Client: My target is an Activator of Hsp90 ATPase-like protein from Micromonosporaceae: MTSRGYEDSALPPIVRELVVPIGPTEAFDLFTAKIADWWPRGFTAGGDDLVAVVLEPRVGGRLYERERDGSEHGWGEVGIWEFAERVALSWTHALRTPGATLVDVSFGPDGSATDVRLEHSGWHADQTADHARFADDGGWTAVLEAYRAKAAG

My starting binder is a nanobody: EVQLVESGGGLVQPGGSLRLSCAASGFTFSLAIFSWVRQAPGKGLEWIGRINMWDFEKYNPSLKSLVTISRDNSKNTLYLQMNSLRAEDTATYYCARLKNPDNVRTEILNEEKFYWGQGTTVTVSS

Where does it sit?

Consultant: Mostly against target loops. Its CDR2 meets a largely hydrophobic patch around target F43, H93 and F134, flanked by basic R96 and R133 and acidic D48 and D49. CDR1 and CDR3 add contacts. Numbering is sequential along each chain, not an antibody scheme. All structures and binding effects here are computed predictions, not laboratory measurements.

Client: Binder D55 forms a salt bridge with target R133 and a backbone hydrogen bond to R96. Can I order D to E at position 55 without losing binding?

Consultant: Yes, predicted binding improves, so this becomes the template, the design that further mutations build on. E55 keeps the salt bridge, though it and binder W54 lose their backbone bonds to target R96. The longer side chain may reach R133 more comfortably.

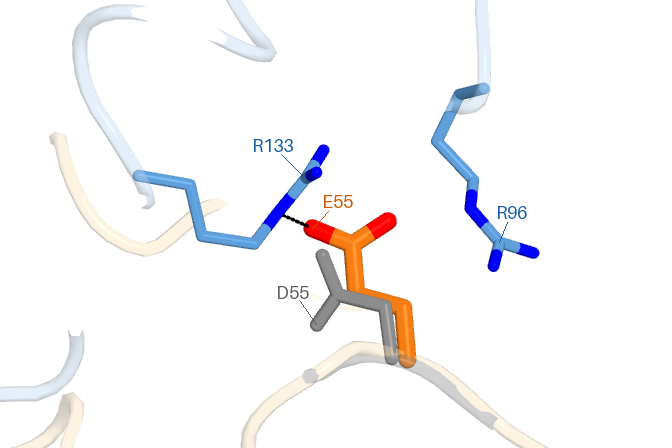
D to E at position 55, with the old side chain gray, the new one orange, and target R96 and R133 blue. Dashes in these pictures mark polar contacts in a single prediction; a bond that most other predictions lack is treated as absent in the text.

Client: Binder W54 nestles among target W39, F43, H93, F134 and their neighbors, and hydrogen-bonds to the G138 backbone. Does W to E at position 54 weaken binding?

Consultant: Yes, predicted binding falls sharply, with no reliable placement of the nanobody. A charged carboxylate probably suits this greasy pocket poorly.

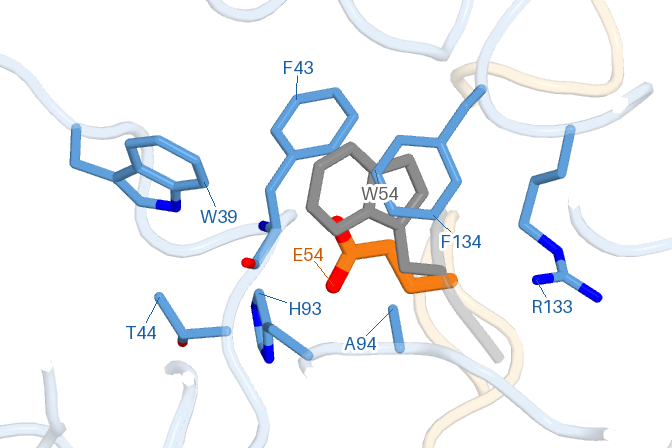
W to E at position 54, amid target W39, F43, H93 and F134.

Client: Binder N52 hydrogen-bonds to the backbone of target G42 and T44, E55 pairs with target R133, and F56 lies against target T44, A45, H93 and A94. Should N to H at position 52, E to F at 55 and F to H at 56 together keep, gain or lose binding?

Consultant: Expect a large loss. No convincing complex emerges. Removing the charge pair or disturbing the loop contacts could explain it, but this round cannot separate them.

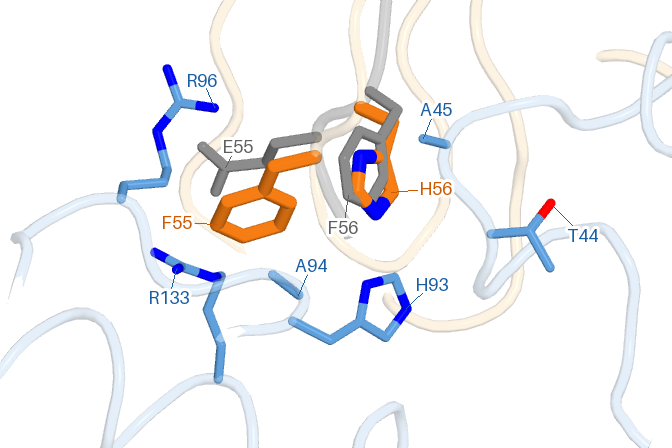
E to F at position 55 and F to H at 56, near target T44, H93 and R133.

Client: Binder R50 grazes target A45, G46 and G47, while binder N103 and T106 make no consistent contact. Is binding impaired by R to K at position 50, N to D at 103 and T to R at 106?

Consultant: Not at all; predicted binding is enhanced, and all three join the template. K50 forms a salt bridge with target D48. R106 forms one with target D49 and rests against R68 despite their like charges. D103 finds no steady partner, and E55 now also leans on target R133. Matching the acidic loop plausibly helps, though no single mutation can take the credit.

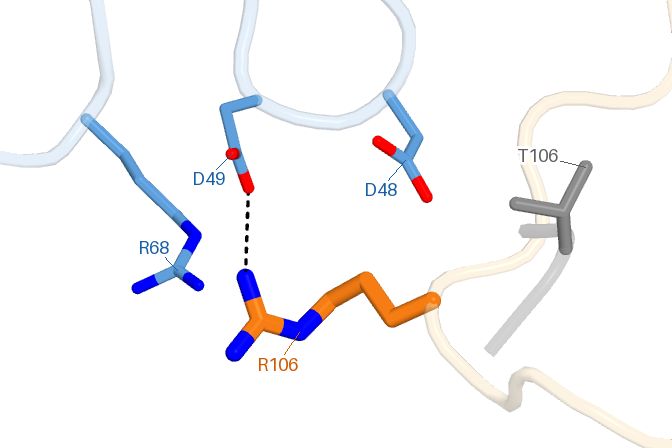
T to R at position 106, beside target D48, D49 and R68.

Client: Binder K58 touches target G46 and pairs with D49. Can I safely order K to A at position 58?

Consultant: No, modelled binding drops steeply, leaving no trustworthy pose. Alanine presumably lacks both the reach and the charge to hold that loop.

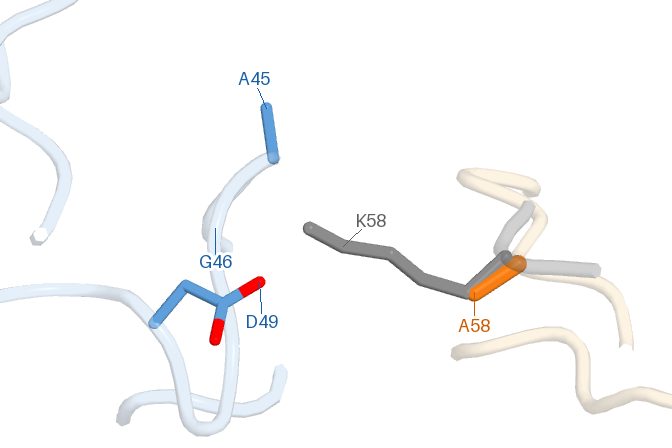
K to A at position 58, near target A45, G46 and D49.

Client: Binder F56 covers target T44, A45, H93 and A94; binder E57 has no steady partner, and R105 brushes target D48. Do F to I at position 56, E to M at 57 and R to K at 105 weaken binding?

Consultant: Yes, severely in the prediction, which settles on no clear arrangement. Losing the flat ring at 56 is a plausible cause, but it is not isolated here.

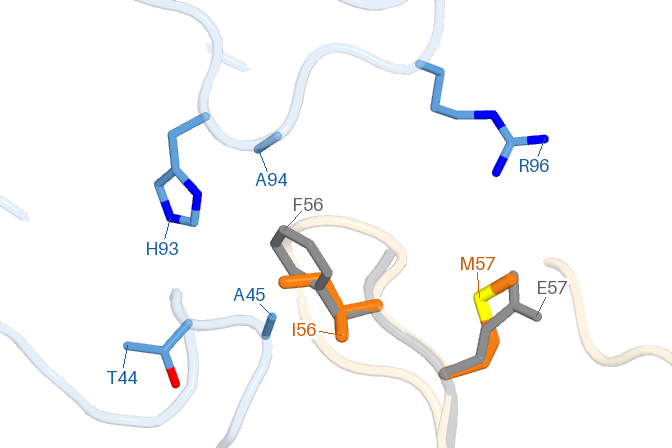
F to I at position 56 and E to M at 57, near target T44, H93 and R96.

Client: Binder K50 pairs with target D48, W54 fills the pocket, and V104 touches target R41. What is expected from K to Y at position 50, W to S at 54 and V to H at 104?

Consultant: A large predicted loss of binding, with no dependable complex. Serine probably leaves the pocket empty, and tyrosine cannot replace the salt bridge, but their shares are unknown.

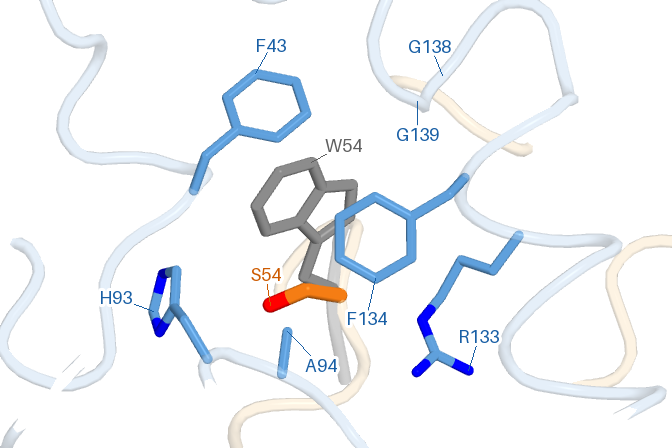
W to S at position 54, amid target F43, H93 and F134.

Client: Binder R105 only skims target D48. Is binding impaired by R to Y at position 105?

Consultant: No, predicted binding is preserved. Y105 lies against D48 and makes a backbone hydrogen bond to it, without a clear benefit. The charge at 105 seems dispensable. The template stays unchanged.

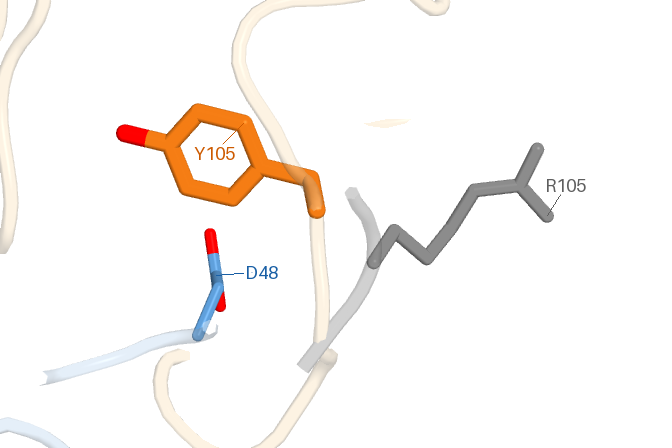
R to Y at position 105, beside target D48.

Client: Binder W54 contacts the target's aromatic cluster. Can I order W to Q at position 54 without worry?

Consultant: No, expect far weaker binding. The pose becomes uncertain. Glutamine is neutral and can donate a hydrogen bond, which suggests the pocket needs the ring's broad surface.

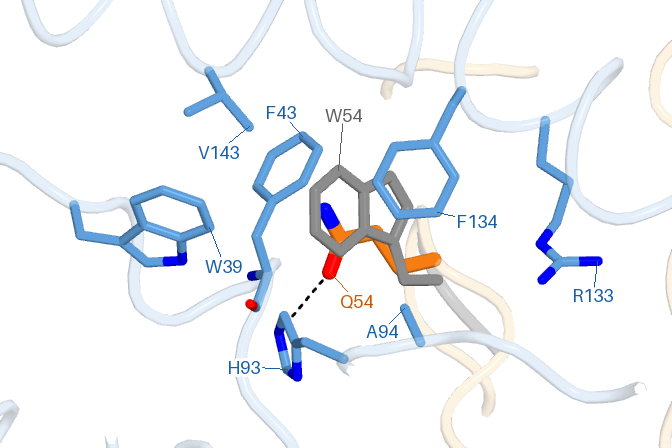
W to Q at position 54, amid target W39, F43, F134 and V143.

Client: Binder V104 rests on target R41. Does V to Y at position 104 weaken binding?

Consultant: No, computed binding looks unaffected. Y104 spreads across target R41, G42 and G47, and E55 regains its backbone bond to target R96, but R106 loses its salt bridge to target D49. These may cancel out. The template keeps valine.

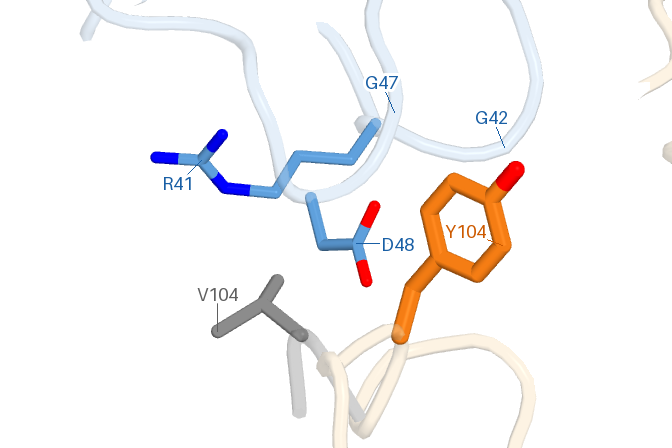
V to Y at position 104, near target R41, G42 and G47.

Client: Binder F56 spans two target loops, at T44 and A45 and at H93 and A94. Should F to G at position 56 keep, gain or lose binding?

Consultant: It is predicted to lose heavily, and no credible pose remains. Glycine removes the bridging ring and may also loosen CDR2.

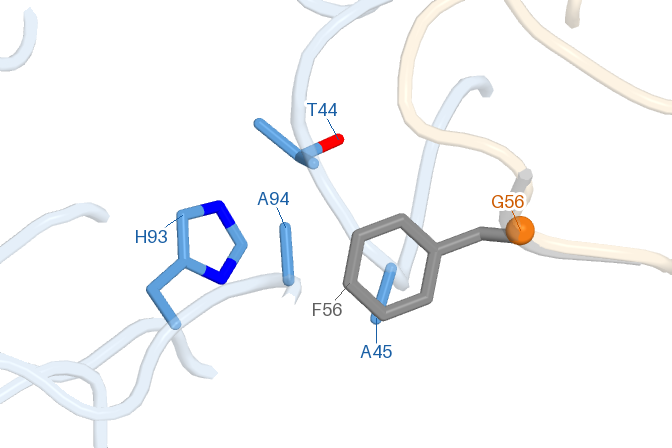
F to G at position 56, near target T44, A45, H93 and A94.

Client: Back to binder R105 and its glancing contact with target D48. Is binding impaired by R to N at position 105?

Consultant: No, modelled binding is enhanced, and N105 enters the template. It makes a backbone hydrogen bond to D48. E55 recovers its bond to target R96, while V104 leaves target R41. Tyrosine made the same D48 bond without a gain, so that bond alone does not explain this.

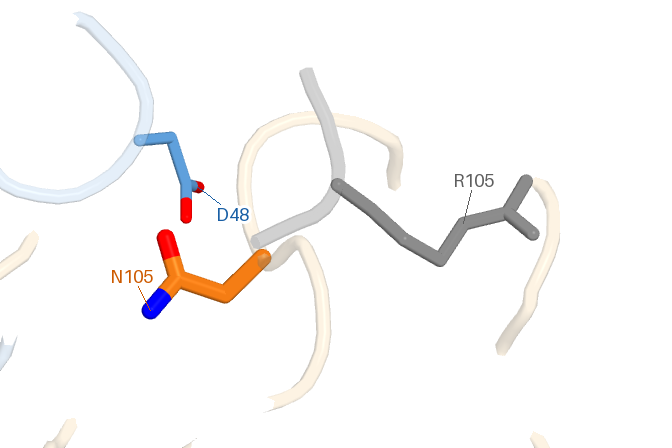
R to N at position 105, beside target D48.

Client: Binder N52 bonds to target G42 and T44, W54 occupies the pocket, and R106 engages target D48 and D49. Can I order N to I at position 52, W to S at 54 and R to L at 106 and retain binding?

Consultant: No, predicted binding drops greatly, with no well-defined complex. Each mutation removes a side chain used at the interface, so any could contribute.

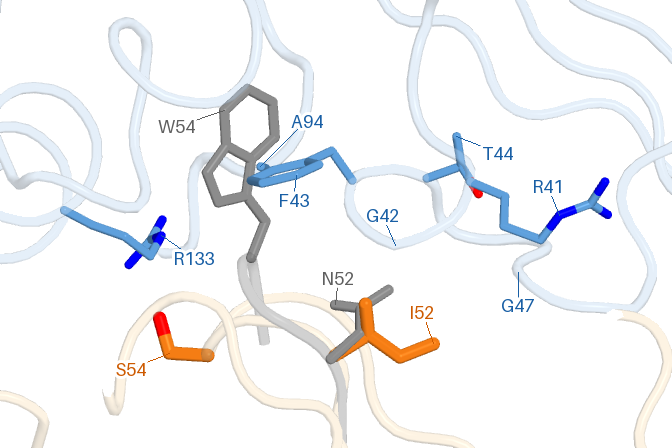
N to I at position 52 and W to S at 54, near target G42, F43 and T44.

Client: With binder W54 in the pocket, E55 on target R133 and R106 on target D48 and D49, do W to Y at position 54, E to Y at 55 and R to Q at 106 weaken binding?

Consultant: Yes, the computed loss is large and the placement unreliable. Tyrosine may underfill the pocket, but charge pairs are removed too, so it cannot be judged alone.

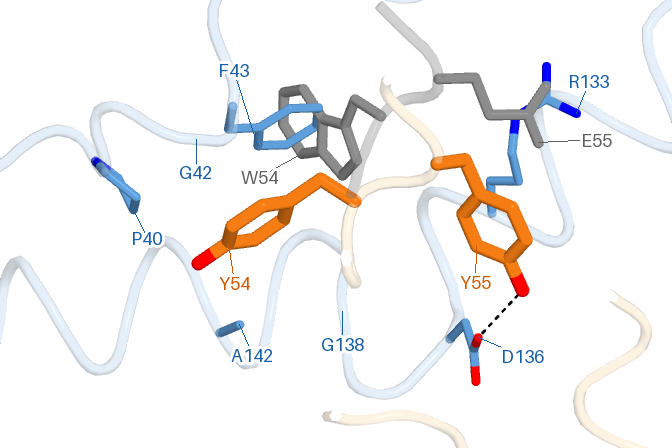
W to Y at position 54 and E to Y at 55, near target F43, R133 and D136.

Client: Binder M53 touches target G42 and F43, bonding backbone to backbone with G42. Binder F56 spans its two loops, now reaching target R96, and D103 grazes target D48. What should I expect from M to L at position 53, F to Y at 56 and D to T at 103?

Consultant: Much weaker predicted binding, without a convincing pose. Leucine's branch or tyrosine's hydroxyl might crowd a close fit, though the cause is unresolved.

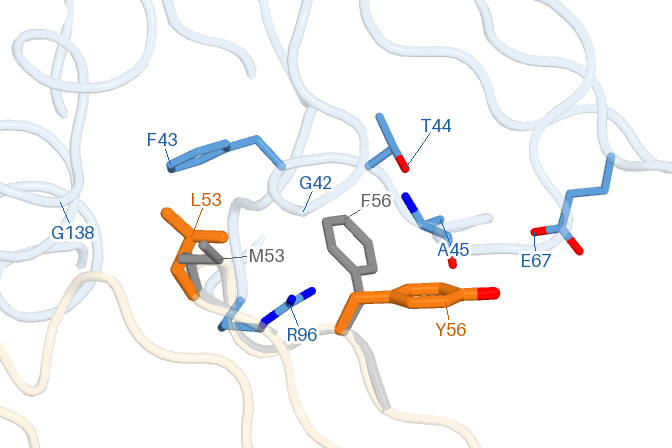
M to L at position 53 and F to Y at 56, near target G42, F43, T44 and R96.

Client: Binder W54 fills the pocket and bonds to target R96 and G138. Is binding impaired by W to M at position 54?

Consultant: Yes, predicted binding is badly impaired. M54 still touches target F43, A94, R133 and F134, but loses W39, H93, G139, V143 and both hydrogen bonds. M53 also loses its bond to target G42, and a new salt bridge from binder E57 to target R96 does not compensate. Hydrophobicity alone appears insufficient.

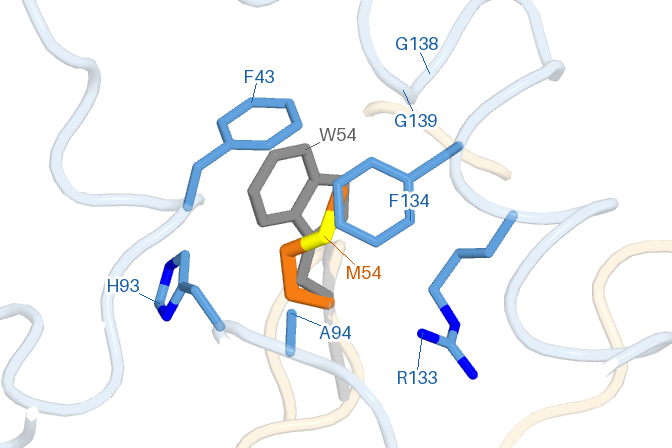
W to M at position 54, amid target F43, A94, R133 and F134.

Client: Which design comes out best?

Consultant: The template carrying R to K at position 50, D to E at 55, N to D at 103, R to N at 105 and T to R at 106. It has a confidently modelled interface and is predicted to bind far better than the start: EVQLVESGGGLVQPGGSLRLSCAASGFTFSLAIFSWVRQAPGKGLEWIGKINMWEFEKYNPSLKSLVTISRDNSKNTLYLQMNSLRAEDTATYYCARLKNPDDVNREILNEEKFYWGQGTTVTVSS

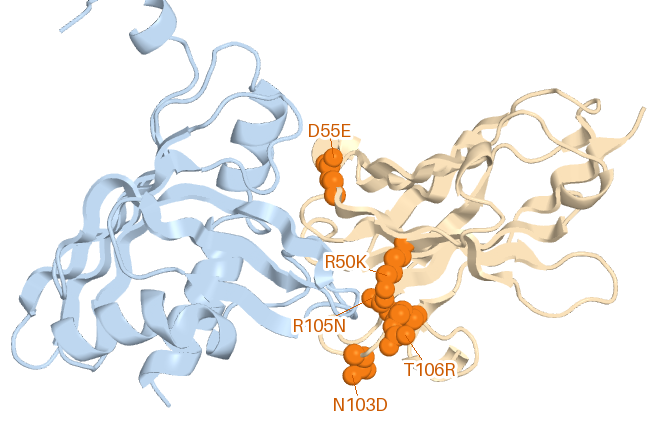
The final complex, with the target pale blue, the binder pale orange and the mutated side chains as orange spheres.

Client: So what does this target want from a binder?

Consultant: The predictions favor an aromatic core in CDR2: tryptophan at 54 to fill the pocket and phenylalanine at 56 to span the neighboring loops, backed by lysine at 58 facing target D49. Single mutations support all three. Binder N52 and M53 hold the target's backbone and look worth keeping, though they change only in combinations.

Around that core, they favor glutamate at 55 against target R133, asparagine at 105 and, on grouped evidence, positive side chains at 50 and 106 facing target D48 and D49. Positions 104 and 105 offer room to vary, since each tolerates tyrosine. Avoid smaller or nonaromatic side chains at 54, stripping the side chain from 56 or 58, and assuming that an added contact means better predicted binding.